Design review of a nanobody against a Bacteroidota Knr4/Smi1-like protein

The target is a Knr4/Smi1-like domain-containing protein from Bacteroidota, possibly a single domain of it.

Target sequence: MKDFENILIENGWKKHIENSENSSLIFEDIEKMIGFKLPDDYSEYVQNFYGGENFIGNEYIILWDLNDLVEYNQDYEIIQNLKNIIGIGGNGGGEFIGIEYLKDSEYRIVLCPLIGMNEKDFMEIGSSFSDFLMRLQLGKNWFK

Starting nanobody, numbered sequentially along the chain: EVQLVESGGGLVQAGGSLRLSCVASGIIFRFMLMAWYRQPPGNERDWVATIGHRLTKYADSVKGRFTVSRDNAKNTLYLQMNSLEPEDTATYYCWDYKYEIWGQGTLVTVSS

A model of the two together, with the target as the first chain:
């Protein structure tokens, strides 16, 4: 569980110095907007770290800041066009990284095109936020 | 389909400055990982600088003289080149890391 924090810190992500009172309100608004609760590992990450970007292993990723989640999901119409998903970042190109709710508090992390986005094009890149980061740290590529 | 169009090249004297632009279309620009490369006459393309959402990196030969930046509202990538030297003479290209697409290039000539 703490392994994902070490991966992020080693790759330049920074933890918050102070707690934000607004974090819980933003978090409630997000969960109301998407209709499901976010998984515990991502929730711990997004409330305790600033957003960031870097290569982790062989892949470039961006993870959006908590304060940007609503705006970016609305701007790209992710929630308008897709169900049971929230965008949380991107790969530096035309694809977003998302958390898909499956059922019974099960999730997966997917990669999906931003233009012409469709559930049929979801590519699983992790079985959890922690697993997604671990795969990258071990040198796994998106498409192999 | 992504299309990249560079502009802003020209003839400049050594010690001068130029600002290159690269306009992107056909993709969501805000988070694209992009780069500037240059191709000196008769040589291969050399990496110059890379820019992500906030990340910037520079080749040693241009550190402190060149600055890469972006304007997401205009879908435009910039390369500010200061203290230009004749060795900076090249055709400059922008590059999209993910789709591996080049622009058509813009020529910079630095005279002594």
């Amino acid at each position: 569980m703490k392994d994902f924090e070490n991966i992020l810190i080693e790759n330049g992500w920074k933890k918050h110095i102070e707690n934000s009172e607004n974090s819980s309100l933003i978090f409630e608004d997000i969960e109301k907007m998407i209709g499901f609760k976010l998984p515990d590992d991502y929730s711990e990450y997004v409330q305790n770290f600033y957003g960031g970007e870097n290569f982790i292993g062989n892949e470039y990723i961006i993870l959006w800041d908590l304060n940007d989640l609503v705006e970016y999901n609305q701007d790209y119409e992710i929630i308008q066009n897709l169900k049971n998903i929230i965008g949380i970042g991107g790969n530096g190109g035309g694809e977003f990284i998302g958390i898909e709710y499956l059922k019974d508090s099960e999730y997966r992390i997917v990669l999906c095109p931003l233009i012409g986005m469709n559930e049929k094009d979801f590519m699983e890149i992790g079985s959890s936020f922690s697993d997604f980061l671990m795969r990258l740290q071990l040198g796994k590529n998106w498409f192999k | 389909e992504v299309q990249l169009v560079e502009s802003g090249g020209g003839l400049v004297q050594a010690g001068g400055s130029l600002r290159l632009s690269c306009v992107a279309s056909g993709i969501i620009f805000r988070f694209m990982l992009m780069a500037w490369y240059r191709q000196p006459p008769g040589n291969e393309r050399d990496w110059v600088a890379t820019i992500g959402h906030r990340l910037t990196k520079y080749a040693d030969s241009v550190k402190g003289r060149f600055t890469v930046s972006r304007d997401n509202a205009k879908n435009t990538l910039y390369l500010q080149m200061n203290s230009l030297e004749p060795e900076d003479t090249a055709t400059y290209y922008c590059w999209d890391y993910k789709y591996e697409i080049w622009g058509q290039g813009t020529l910079v000539t630095v005279s002594s």

Every structure and outcome here comes from computational prediction, and none reflects a measured affinity.

Looking at the first candidate, R30L/G52D, the predicted binding verdict is strongly unfavorable, and no reliable complex emerges. In the starting design, R30 of CDR1 lies against target Y72 and forms a salt bridge with target D75, which leucine cannot make. G52 of CDR2 grazes target E53 and Y60, so aspartate may add crowding and charge repulsion. The starting design remains the current lead.

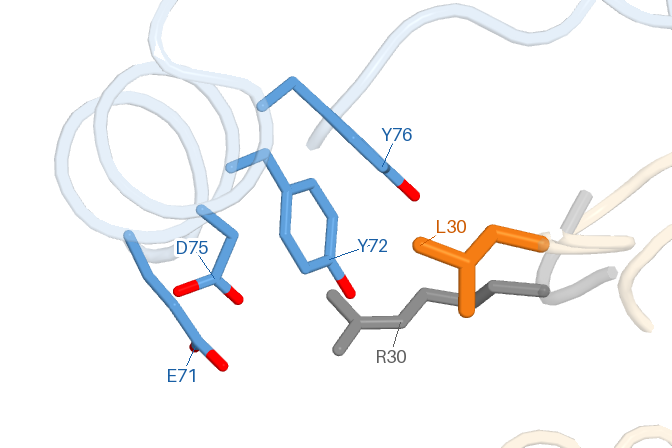
R30L laid onto the earlier pose near target Y72 and D75, with the old side chain gray, the new one orange and target residues blue. Here and below, any dashes link polar atoms that lie close in one sampled model; some don't hold up in repeat predictions, and the text doesn't count them.

With L55R/K98N, modelled binding drops sharply. The lead's L55, in CDR2, touches target E53 and makes a backbone hydrogen bond to it, while K98, in CDR3, rests on target loop residues N91 and G93. The candidate has no dependable pose, so contacts cannot show which mutation matters.

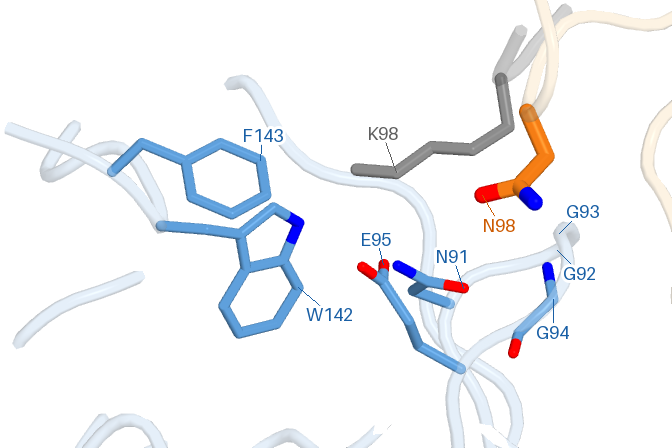
K98N laid onto the earlier pose beside target N91, G92 and G93.

I28V/L33V is predicted to make the binder far inferior to the current lead. Both positions are in CDR1: I28 meets target Y76 and L114, while L33 sits against target F55, Y60 and G92, with a backbone hydrogen bond to that glycine. Shorter valines may fall short of these surfaces, though the modelled placement is too uncertain to tell.

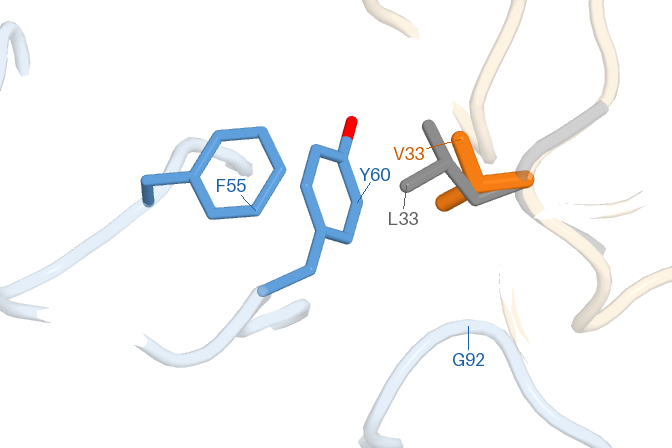
L33V with target F55, Y60 and G92.

If the binder acquires M32H/L33R, the complex is expected to be much less stable, and its geometry becomes uncertain. The lead's M32 only brushes target G92 and G93. Histidine brings a rigid ring near that loop, and arginine puts a charge where leucine meets aromatic rings; either could be costly.

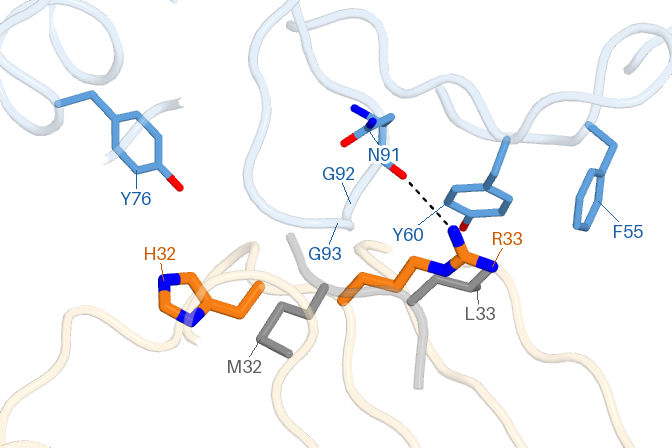
M32H/L33R near target F55, Y60, G92 and G93.

Consider Y97W, which improves predicted binding. In CDR3, Y97 contacts target F55, whereas tryptophan reaches both F55 and Y60. The larger ring plausibly covers more of this aromatic patch, outweighing a lost contact between binder K98 and target N91. This candidate becomes the current lead.

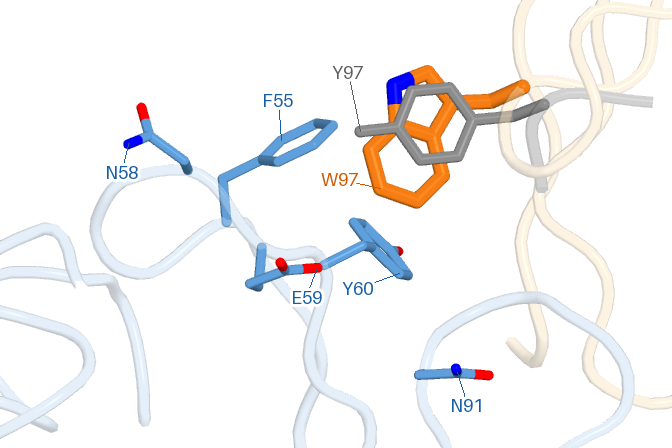
Y97W beside target F55 and Y60.

For F31V/K98S, the computed verdict is strongly unfavorable, with no trustworthy binding mode. The lead's F31, in CDR1, nestles among target W64, Y72, Y76 and L114, and K98 touches target G93. Valine would probably underfill that hydrophobic pocket, although serine's contribution cannot be separated out.

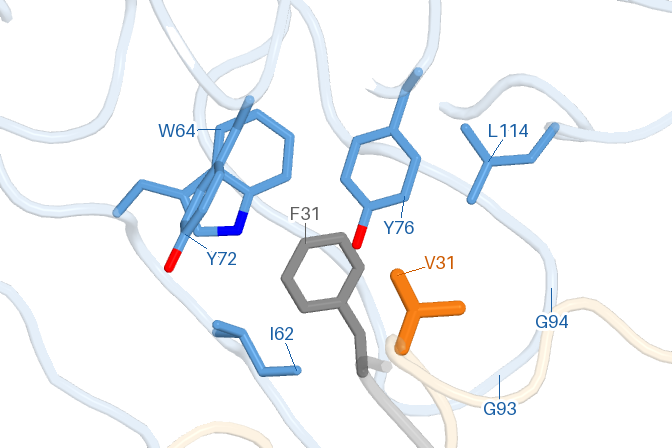
F31V among target W64, Y72, Y76 and L114.

With I28V/R30F, binding drops in the model. V28 keeps target I115 but loses isoleucine's contacts with Y76 and L114. F30 leans on target Y76, giving up arginine's contact with Y72 and its salt bridge to D75. Binder Y99 also loses a hydrogen bond to the target G94 backbone. The new aromatic contact apparently does not repay these losses.

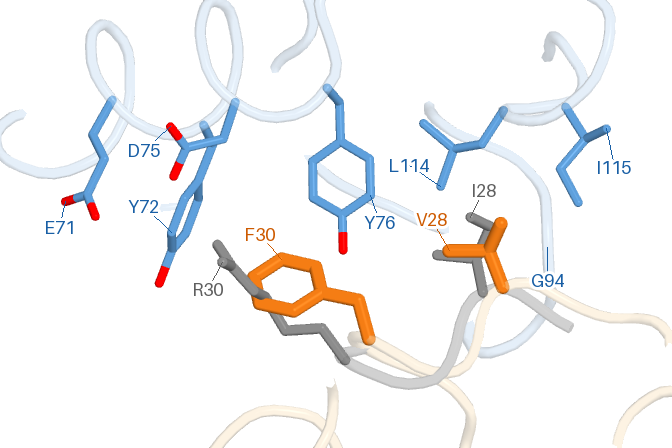
I28V/R30F near target Y72, D75, Y76, L114 and I115.

F31L/L33I leaves the binder far inferior to the current lead in predicted binding, and without a credible pose. Both mutations stay hydrophobic, but leucine removes the flat ring from the target's W64, Y72 and Y76 pocket, and isoleucine moves the branch point beside target F55 and Y60. Shape may therefore matter as much as hydrophobicity.

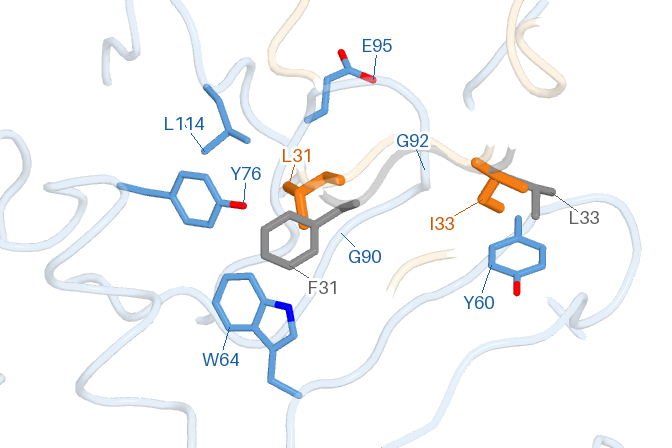
F31L/L33I near target Y60, W64, Y76 and L114.

Given F31H/L33Y, the complex is expected to be much less stable, and the binder cannot be placed reliably. Histidine offers the target's aromatic pocket a smaller, more polar ring, while tyrosine may be too bulky for leucine's place against target F55 and Y60.

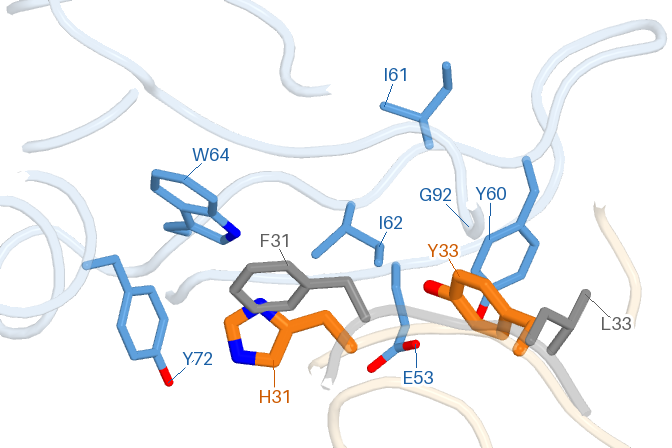
F31H/L33Y laid onto the earlier pose near target Y60, W64 and Y72.

Consider H53F/L55K, which worsens predicted binding. In CDR2, F53 retains histidine's contacts with target I62 and Y72 and adds W64, but loses the hydrogen bond to Y72. K55 keeps leucine's interactions with target E53 and adds a hydrogen bond to that residue's backbone. Binder F31 loses contact with target Y72. These mixed changes do not clearly explain the decline.

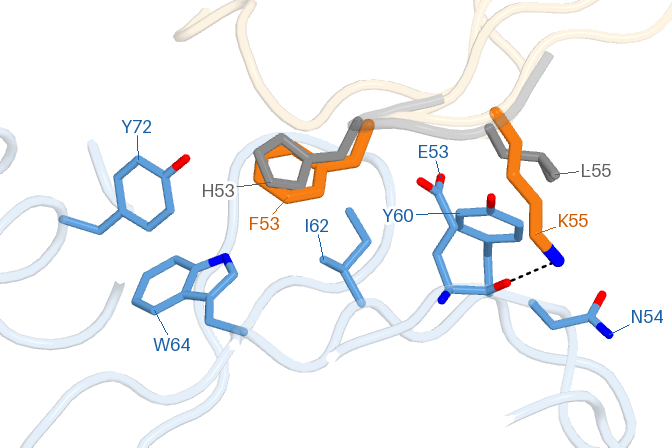
H53F/L55K with target E53, I62, W64 and Y72.

Looking at M32A/H53F, the predicted verdict is favorable. F53 again gives up the hydrogen bond to target Y72, now gaining contacts with W64 and D68 and a backbone hydrogen bond to Y60. A32 merely skims target G92, where methionine pressed on G93. Binder W97 gains target E59 and binder K98 gains target G92, while binder I28 loses target Y76 and binder L33 loses its hydrogen bond to G92.

The smaller residue at 32 may let the binder settle differently. Because H53F appears in both a losing and a winning pair, the accompanying mutation evidently matters, but neither is isolated. Both mutations enter the current lead.

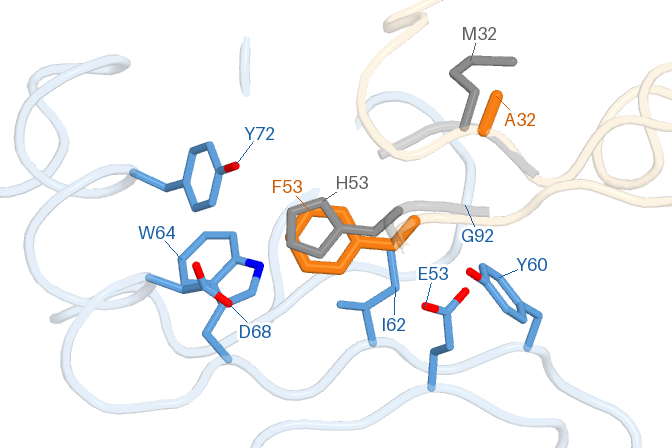
M32A/H53F with target Y60, I62, W64, D68, Y72 and G92.

With F31Y/A32S, modelled binding falls steeply and no firm pose remains. Each mutation adds just a hydroxyl, one in the pocket of target I62, W64, Y72, Y76 and L114, the other beside target G92. Burying either without a hydrogen-bond partner could explain the result.

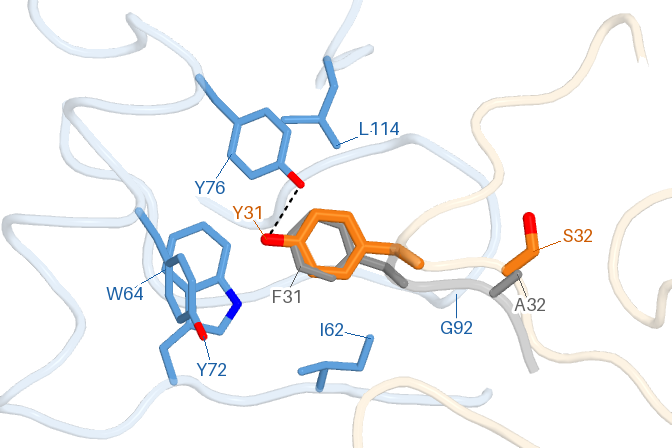
F31Y/A32S near target W64, Y72, Y76 and G92.

A32D/L33M is predicted to be far inferior to the current lead, with an unresolved binding mode. Aspartate places a charge by the target's glycine-rich loop, and methionine replaces the branched leucine against target F55 and Y60 with a more flexible chain. Either could disturb the fit.

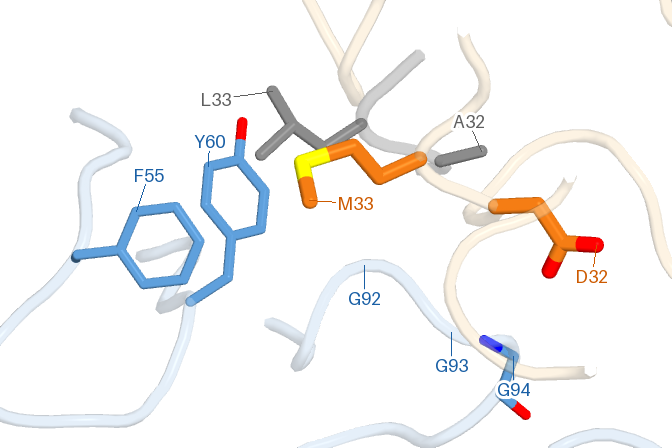
A32D/L33M near target F55, Y60 and G92.

Assuming the binder acquires L55M/K98A, the complex is expected to be more stable. M55 preserves leucine's contact and backbone hydrogen bond with target E53. A98 largely withdraws from target G92 and G93, where lysine rested, and binder Y99 gains a hydrogen bond to the G93 backbone. Trimming lysine may help CDR3 settle, but the earlier pairs containing shorter asparagine or serine fared badly, and methionine may contribute. This candidate becomes the current lead.

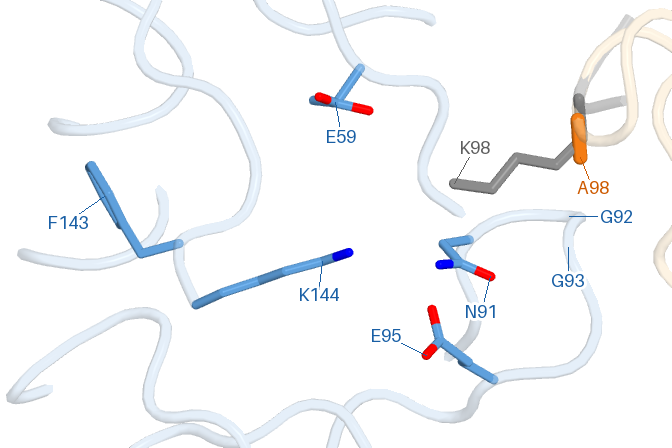
K98A beside target N91, G92 and G93.

Consider L33R, which on its own greatly worsens predicted binding and leaves no convincing pose. Arginine's long, charged side chain presumably cannot fill leucine's compact, nonpolar seat against target F55 and Y60. This suggests L33R could also account for the earlier M32H/L33R result.

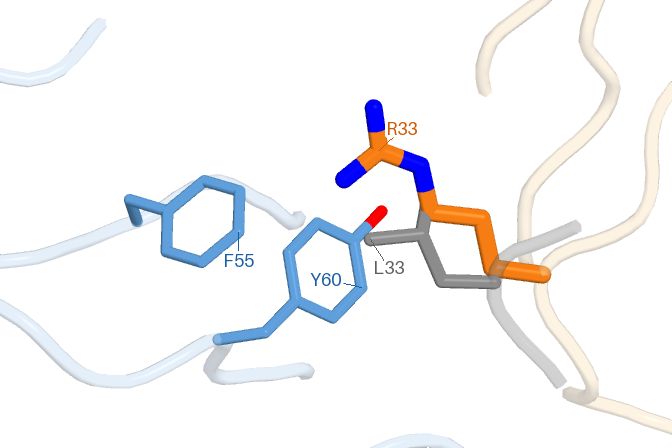
L33R with target F55 and Y60.

For F53N, the computed verdict is strongly unfavorable. Asparagine keeps the backbone hydrogen bond to target E53 but loses the one to Y60, along with the ring's contacts with I62, W64 and Y72. Binder F31, W97 and Y99 also lose interactions, with target L114, Y60 and G93 respectively. Binder I28 gains target L114, R30 forms a salt bridge with target E71, and L33 regains its hydrogen bond to target G92, yet these apparently cannot replace the aromatic packing.

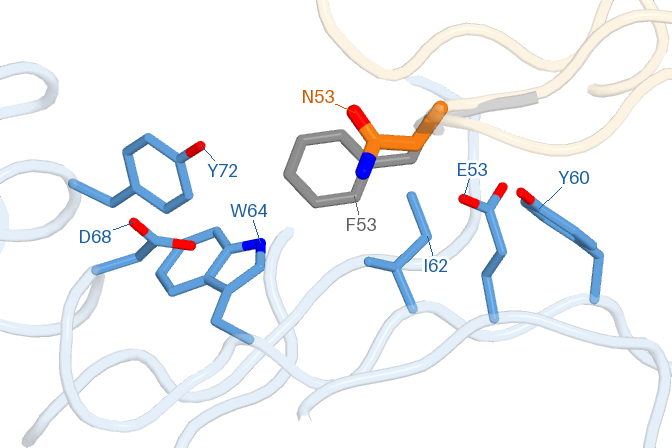
F53N with target E53, Y60, I62, W64 and Y72.

The best design overall carries M32A/H53F/L55M/Y97W/K98A. It has a confidently modelled interface and is predicted to bind far better than the starting nanobody.

Final sequence: EVQLVESGGGLVQAGGSLRLSCVASGIIFRFALMAWYRQPPGNERDWVATIGFRMTKYADSVKGRFTVSRDNAKNTLYLQMNSLEPEDTATYYCWDWAYEIWGQGTLVTVSS

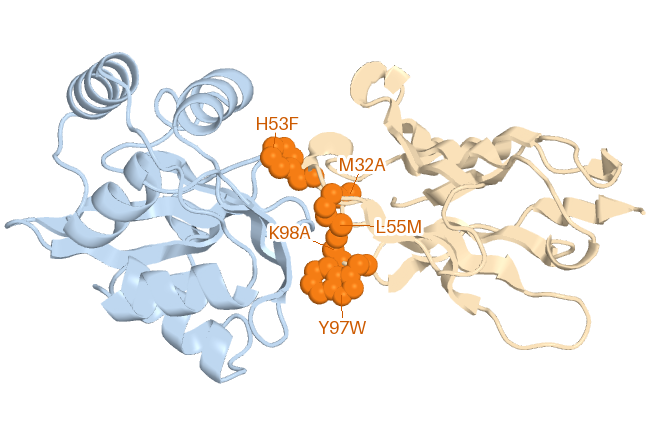
The whole final complex, with the target pale blue, the binder pale orange and side chains that differ from the start shown as orange spheres.

The predictions favor a binder that covers this target's aromatic surfaces with closely fitting hydrophobic side chains. Binder F31 and F53 share target I62, W64 and Y72, with F31 extending to Y76 and L114, while binder L33 and W97 cover target F55 and Y60. Single mutations support tryptophan over tyrosine at 97, phenylalanine over asparagine at 53, and leucine over arginine at 33. Every candidate altering F31 or L33 fares far worse, though nearly all carry two mutations.

Around that core, the favored design keeps backbone hydrogen bonds from binder positions 53 to 55 to target E53, from binder F53 to target Y60, and from binder Y99 to target G93. Binder R54 forms a salt bridge with target D68, I28 meets target G94 and I115, and R30 lies against target Y72. On evidence from paired mutations only, the predictions prefer alanine at binder positions 32 and 98 beside the target's glycine-rich loop, and methionine at 55. They argue against polar replacements at 32 and 98, positive charge at 55, shortening I28, and adding charge or removing rings in the hydrophobic core.